A nanobody against a DUF433 domain-containing protein

The surface that this nanobody covers is part loop and part helix. The loops present methionine, histidine, threonine, arginine, valine and proline, and the adjoining helical stretch carries a histidine, a leucine and a pair of aspartates. It belongs to a DUF433 domain-containing protein from Solibacteraceae, and the sequence shown may be one domain of that protein. Every structure and effect described here comes from computational prediction, and none has been measured.

Target sequence: MSAEKRARLNEIVSADPQLMHGTPCFRGTRVPVHLLLDDLKSGATINEFLAGCPSVPRSFVEAYLELAQDLVAECVVS

Starting nanobody, numbered sequentially along the chain: DVQLQASGGGSVQAGGSLRLSCVASQNISSFDWMGWYRQVPGSQRERVALIIGDDTYYAGSVEGRFTISRDNAKNSIYLQMNNLKPEDSAVYYCRAWDGNDYWGQGTQVTVSS

The two are predicted to dock like this:
Amino acid sequence: MSAEKRARLNEIVSADPQLMHGTPCFRGTRVPVHLLLDDLKSGATINEFLAGCPSVPRSFVEAYLELAQDLVAECVVS
Amino acid sequence: DVQLQASGGGSVQAGGSLRLSCVASQNISSFDWMGWYRQVPGSQRERVALIIGDDTYYAGSVEGRFTISRDNAKNSIYLQMNNLKPEDSAVYYCRAWDGNDYWGQGTQVTVSS
Repeated sequence: MSAEKRARLNEIVSADPQLMHGTPCFRGTRVPVHLLLDDLKSGATINEFLAGCPSVPRSFVEAYLELAQDLVAECVVS
Repeated sequence: DVQLQASGGGSVQAGGSLRLSCVASQNISSFDWMGWYRQVPGSQRERVALIIGDDTYYAGSVEGRFTISRDNAKNSIYLQMNNLKPEDSAVYYCRAWDGNDYWGQGTQVTVSS
């Protein structure tokens, strides 16, 4: 993972071993990032996720999804 | 082994109330979060309410009508459901997370118009 992508990830996600068993959460919140994926897999929209988790900025969700796409592309290119 | 036992479902008329309970086999303060999900046949489970630390989160469709709460002494969470509507009819599941994903058995809620 590039240093630029790592820095962007650190701006939107945090993992603190002292909190939530180190579960990655959206930065500044206690909302685990995997809950976004769970909601999307169940057919919820991003708007529905944000309405249910209002502490999470929309920009963090969008950035997370963009980074996920970019990281997948890096892994398939060897 | 973590076990979650959900109860309190039943049949009510629209506008009625029900209270669901979920009892864990271990101290619930050890979970990162717990919550309630529901499923209508033919659909995937959807998130209804979460409790994460002292914070609560609700689906927009239940905001203002449902309340999730926790009682650490009884190792339980609850879902107080007020002003029930027919679209609230579903099997309700409790869920807990501590790095591993745990699901309880469902309890049926049926709301007739």

In the starting model, the binder's CDR1 places Asp32 against the target's Met20 and His21, and Trp33 against His34 and Leu35. From CDR2, Ile52 meets Met20 and Arg30, and Tyr57 meets Val31. From CDR3, Arg95 pairs with Asp38 and Trp97 rests on His34. The framework contributes Gln44, against Ser42, and Arg47, paired with Asp39. Each design makes one swap in the parent, meaning the best binder found up to that point.

The swap D32L, in CDR1, is predicted to make the nanobody bind the target better. Asp32 lies against the target's Met20 and His21 and forms hydrogen bonds to His21 and Thr23. Leucine gives up the bonds but keeps the packing, while the binder's Trp33 gains a hydrogen bond to His34 and Trp97 gains contact with Thr23. A nonpolar side chain probably suits the methionine better than a carboxylate, which is costly to strip of water. This design becomes the parent.

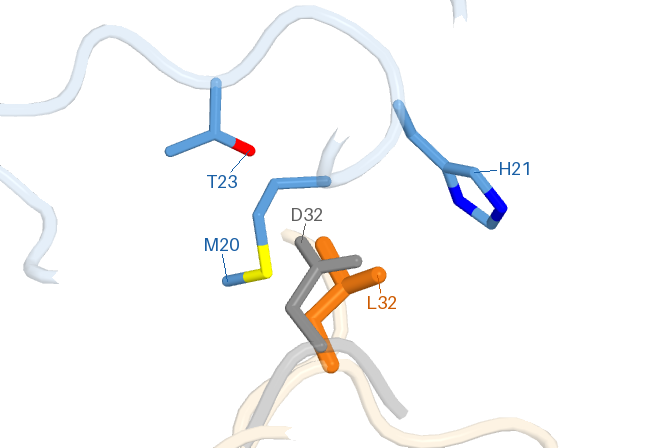
D32L beside the target's Met20, His21 and Thr23, with the old side chain in gray, the new one in orange and the target's residues in blue. Only one of the repeated predictions is pictured each time, with dashes for its possible hydrogen bonds; the description keeps to bonds found in a majority of the models.

If I52D is applied in CDR2, predicted binding goes down sharply. In the parent, Ile52 sits against the target's Met20 and Arg30, and with aspartate there the model cannot place the binder reliably. An acid might seem a natural partner for arginine, but the result suggests that this site needs nonpolar bulk, which can lie along both a methionine and the hydrocarbon stem of an arginine. Ile52 stays.

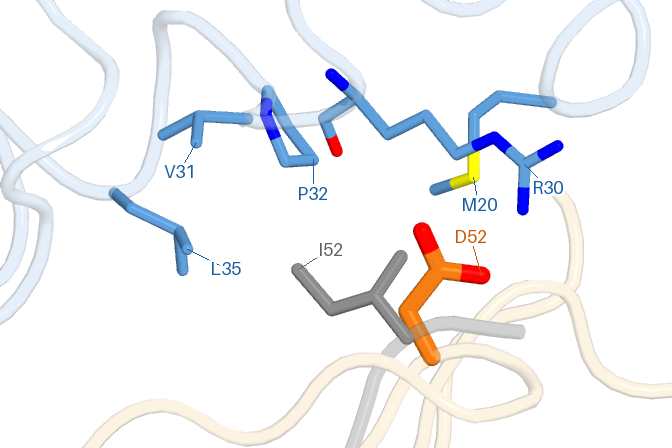
I52D with the target's Met20, Arg30, Val31, Pro32 and Leu35.

The prediction for R95N, in CDR3, is a large loss of binding. Arg95 forms a salt bridge with Asp38 on the target's helix, and the variant has no dependable binding geometry. Asparagine is polar but neutral and much shorter, so it presumably supplies neither the charge nor the reach that the pairing requires. The parent keeps its arginine.

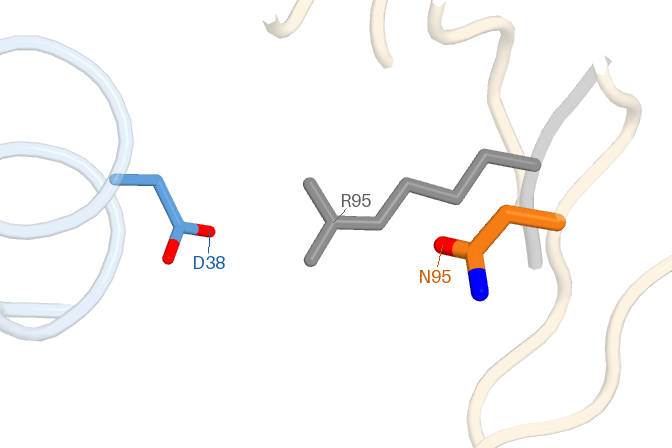
R95N and the target's Asp38.

Between the parent and its W97D variant, also in CDR3, the better predicted binder is the parent. Trp97 spans the target's Thr23 and His34, whereas aspartate only grazes His34. The binder's Trp33 also loses both its packing and its hydrogen bond with that histidine. The two tryptophans appear to work together around His34, so that removing one unsettles the other.

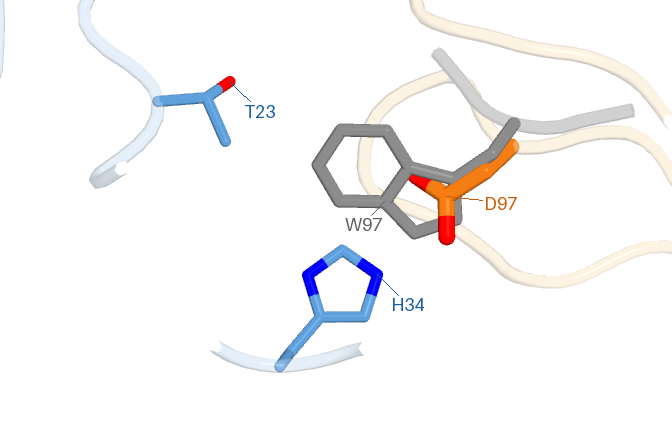
W97D with the target's Thr23 and His34.

The swap A59Y enlarges a CDR2 side chain, and what follows in the model is impaired binding. Ala59 makes only glancing contact with the target's Gly52. Tyrosine reaches further, lying against the target's Ala44 and forming a hydrogen bond to Glu48. These added contacts do not explain the loss, and they show that touching more of the target need not help. Alanine is retained.

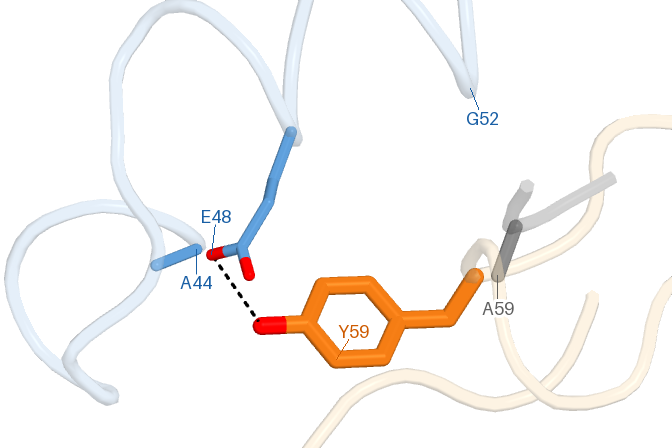
A59Y with the target's Ala44, Glu48 and Gly52.

With R95Y, the modelled association deteriorates greatly. The parent's salt bridge from Arg95 to the target's Asp38 cannot form, and no trustworthy arrangement of the complex emerges. Tyrosine is longer than asparagine and can donate a hydrogen bond, yet it also falls far short. Both replacements are neutral, which points to positive charge as the likely requirement, and Arg95 remains.

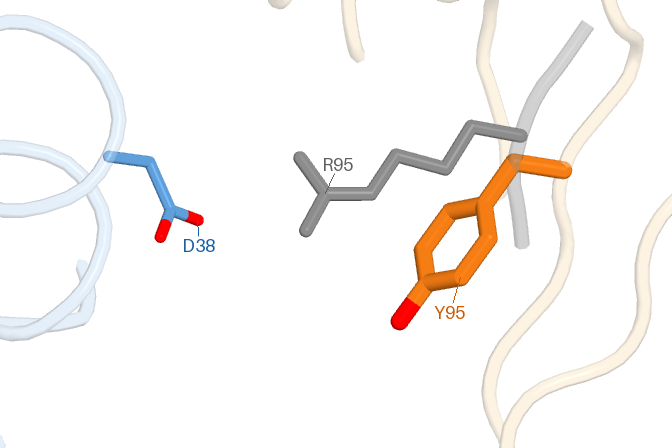
R95Y and the target's Asp38.

The swap Y57V, in CDR2, is expected to make the nanobody bind far worse. The parent's Tyr57 rests against the target's Val31 and Cys53, while the valine variant cannot be positioned with confidence. Valine is nonpolar like those partners, so matching their character is evidently not enough. Its branching next to the backbone may be awkward here, although there are no reliable contacts to confirm this. The parent is unchanged.

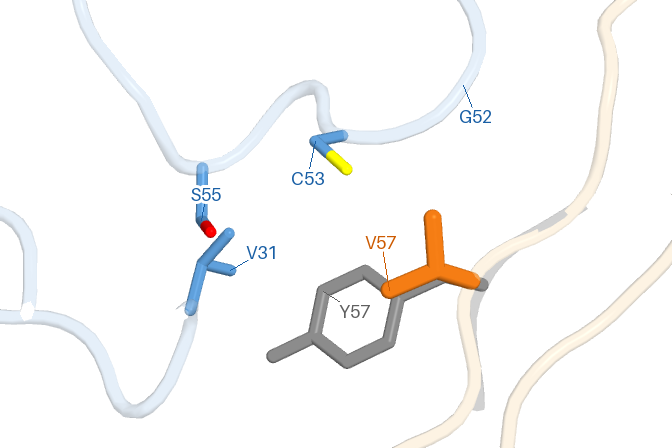
Y57V, with the variant laid onto the parent's pose, beside the target's Val31, Gly52, Cys53 and Ser55.

If L32Y is applied, computed binding goes down. Leu32 touches both Met20 and His21 of the target, but tyrosine keeps only Met20, and the binder's Tyr57 loses its contact with Cys53. The long, rigid ring probably fits this loop less well than leucine does, and may disturb the seating of the binder further away. Leucine is kept.

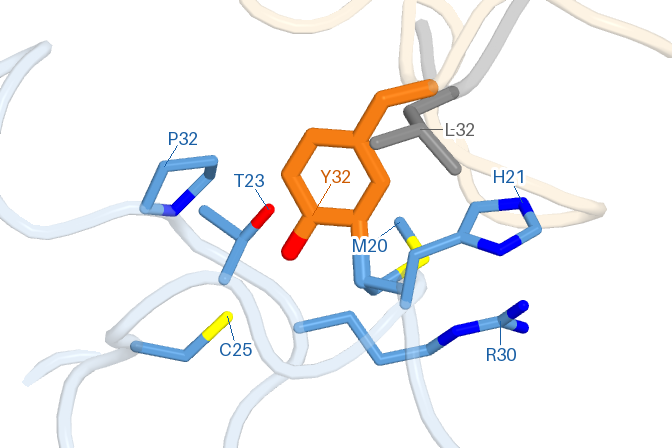
L32Y with the target's Met20, His21, Thr23, Cys25, Arg30 and Pro32.

For W33S, in CDR1, the predicted result is a heavy loss. Trp33 lies against the target's His34 and Leu35 and forms a hydrogen bond to His34. With serine, the model finds no convincing way to seat the binder. A hydroxyl can make hydrogen bonds, but so small a side chain has little of the indole's reach or surface and would probably leave a gap at the helix. Trp33 stays.

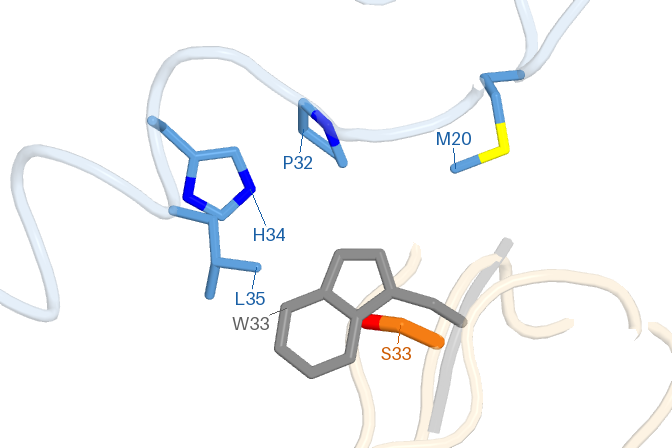
W33S with the target's Met20, Pro32, His34 and Leu35.

Of the parent and its L32A variant, the parent is expected to bind better. Alanine still touches the target's Met20 and His21, but the whole binder shifts. Its Ser30 gains a backbone hydrogen bond to His21, and Ile52 gains contact with Pro32. In exchange, Trp33 loses its hydrogen bond to His34 and its contact with Leu35, and Gln44 leaves Ser42. Leucine's bulk seems to help hold the binder in register with the helix, and the swap is dropped.

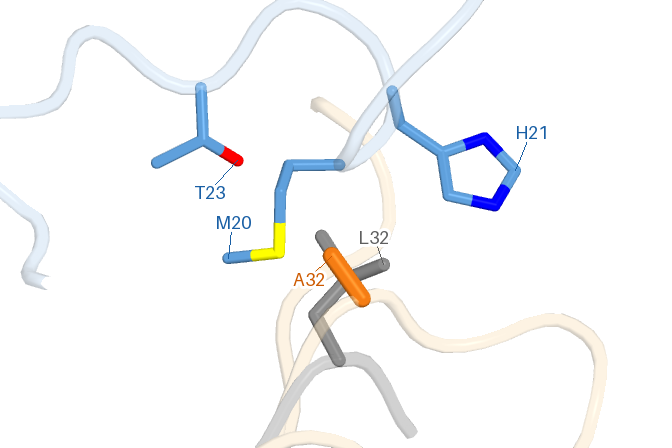
L32A with the target's Met20, His21 and Thr23.

The swap Y57G removes a CDR2 side chain altogether, and the predicted consequence is enhanced binding. The tyrosine's contacts with the target's Val31 and Cys53 disappear, and glycine merely brushes Gly52. The gains lie elsewhere: the binder's Trp33 now meets Pro32, and Ile52 adds contact with Val31 and a backbone hydrogen bond to Arg30. The extra room, or glycine's backbone freedom, may let these residues settle closer to the target's loop. Since valine fares badly here, the benefit is not simply a matter of being smaller than tyrosine. This design, carrying Leu32 and Gly57, becomes the parent.

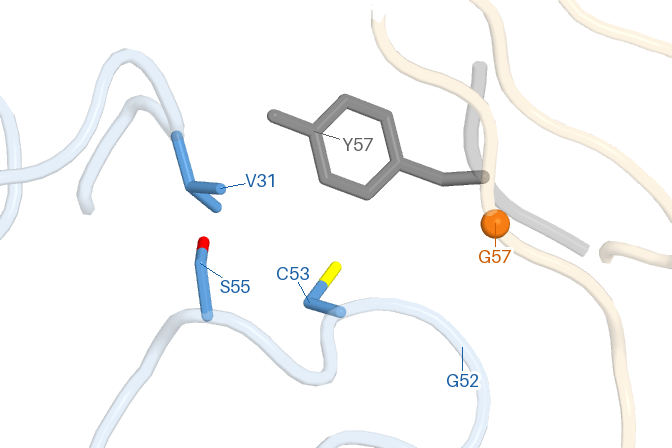
Y57G with the target's Val31, Gly52, Cys53 and Ser55.

With L32E, the association appears in the model to weaken severely. Glutamate keeps leucine's contacts with the target's Met20 and His21 and adds a hydrogen bond to His21, and the binder's Asp98 gains a backbone hydrogen bond to the same histidine. However, Ile52 loses Met20, and a salt bridge between the binder's Asp55 and the target's Arg30 breaks. The new bonds seem a poor trade for a charge beside the methionine and a looser CDR2. Leu32 remains.

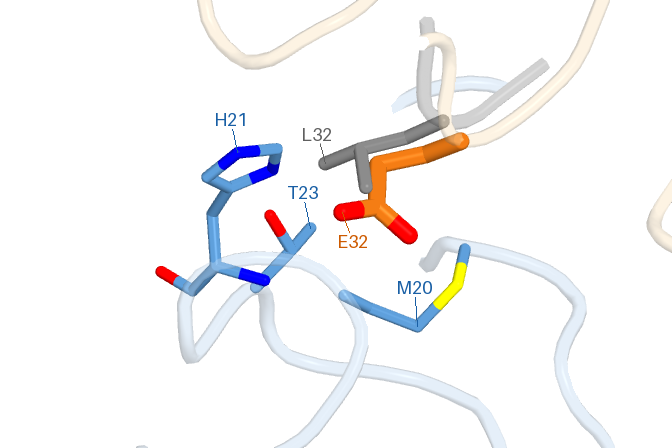
L32E with the target's Met20, His21 and Thr23.

The swap W33L is predicted to make the nanobody bind worse. In this parent, Trp33 covers the target's Pro32, His34 and Leu35. Leucine keeps Pro32 and Leu35 but neither touches His34 nor bonds to it. The binder's Leu50 also loses Leu35, and Ile52 loses its backbone hydrogen bond to Arg30. Nonpolar bulk apparently does part of the job, more than serine does in the earlier parent, but only the indole also engages the histidine. Tryptophan is retained.

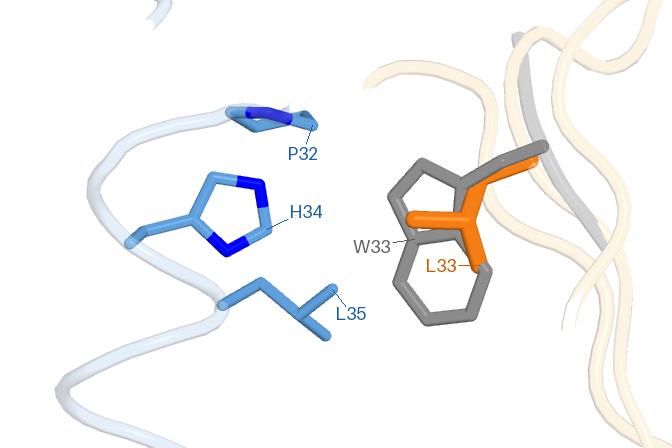
W33L with the target's Pro32, His34 and Leu35.

If G57L is applied, binding is expected to fall steeply. Gly57 has only a faint contact with the target's Gly52, and leucine leaves the placement of the binder unresolved. Valine and leucine thus both do badly where the larger tyrosine is tolerated. One possible reading is that a flat ring can lie along this surface while branched aliphatic groups crowd it, and glycine avoids the problem. Gly57 stays.

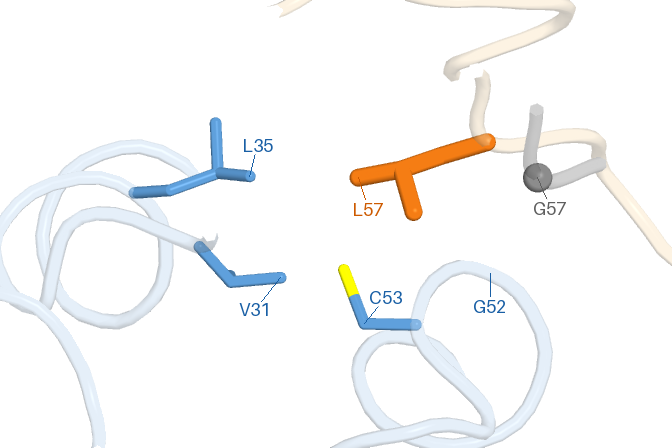
G57L with the target's Val31, Leu35, Gly52 and Cys53.

The computed verdict on W97Y is a loss of binding. Tyrosine preserves the contact that Trp97 makes with the target's His34 but no longer lies against Thr23. A single ring seems too small to bridge the helix and the neighbouring loop, so the parent keeps tryptophan.

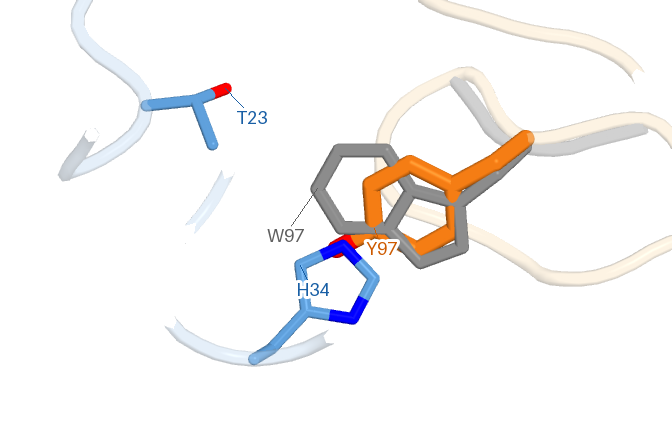
W97Y with the target's Thr23 and His34.

Between the parent and its L32D variant, which restores the starting residue alongside Gly57, the prediction favors the parent. Aspartate touches the target's Met20 and trades leucine's packing against His21 for a hydrogen bond. As with glutamate, the binder's Asp98 gains a backbone hydrogen bond to His21, while Ile52 loses Met20 and Asp55 loses its salt bridge to Arg30. Trp33 also loses its hydrogen bond to His34. Leucine's advantage therefore holds with either tyrosine or glycine at position 57, and it is kept.

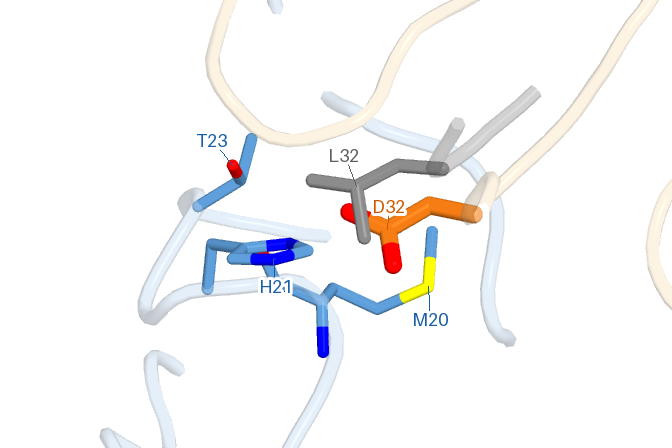
L32D with the target's Met20, His21 and Thr23.

The binder is changed by W97F, and reduced binding is the modelled result. Like tyrosine, phenylalanine holds on to the target's His34 and lets go of Thr23. Because the ring falls short with or without a hydroxyl, the likely cause is the missing breadth of the indole. Trp97 remains.

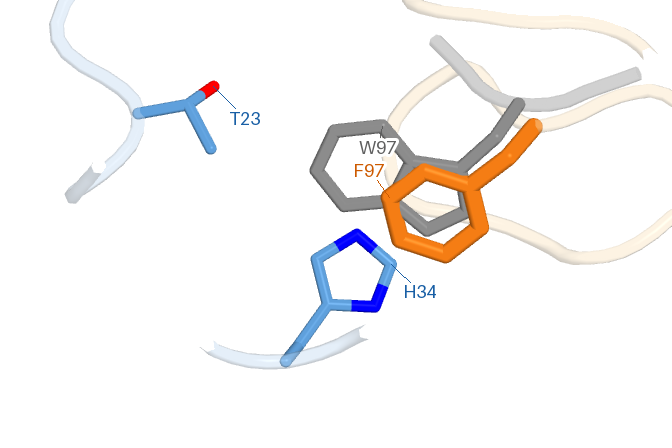
W97F with the target's Thr23 and His34.

The best design overall carries D32L and Y57G. It is predicted to bind far better than the starting nanobody, although confidence in its modelled interface is only moderate.

Final sequence: DVQLQASGGGSVQAGGSLRLSCVASQNISSFLWMGWYRQVPGSQRERVALIIGDDTGYAGSVEGRFTISRDNAKNSIYLQMNNLKPEDSAVYYCRAWDGNDYWGQGTQVTVSS

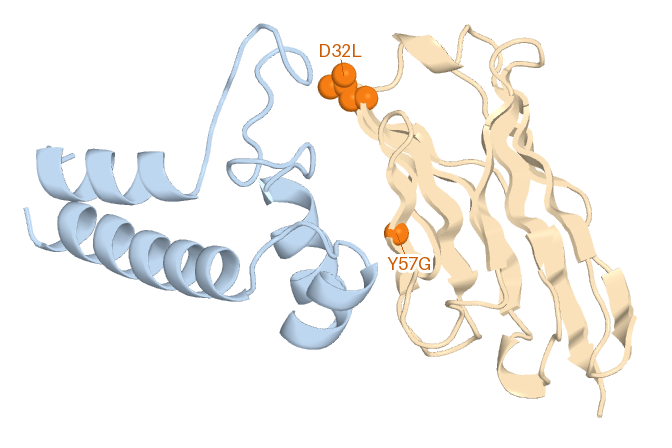
The whole final complex, with the target in pale blue, the binder in pale orange and the side chains that differ from the start as orange spheres.

Against this target, the predictions favor a nonpolar core with charge pairs around it. The binder's position 32 does best with a medium-sized hydrophobic side chain, leucine, against the target's Met20 and His21. Isoleucine is favored over aspartate at 52, where it meets Met20, Arg30 and Val31. Tryptophan is preferred at both 33 and 97, the first covering Pro32, His34 and Leu35 and bonding to the histidine, the second spanning Thr23 and His34. Position 95 calls for arginine opposite Asp38, while glycine is favored at 57 and alanine over tyrosine at 59. The final model also pairs the binder's Arg47 with Asp39 and Asp55 with Arg30, and sets Gln44 against Ser42 and Leu50 against Leu35, though no swap tests these positions.

The predictions disfavor acids at 32, 52 and 97, alanine or tyrosine at 32, neutral replacements for Arg95, smaller substitutes for either tryptophan, and valine or leucine at 57. A new hydrogen bond is not in itself a gain on this surface, and a swap is best judged by what happens to the rest of the interface as well as by its own contacts.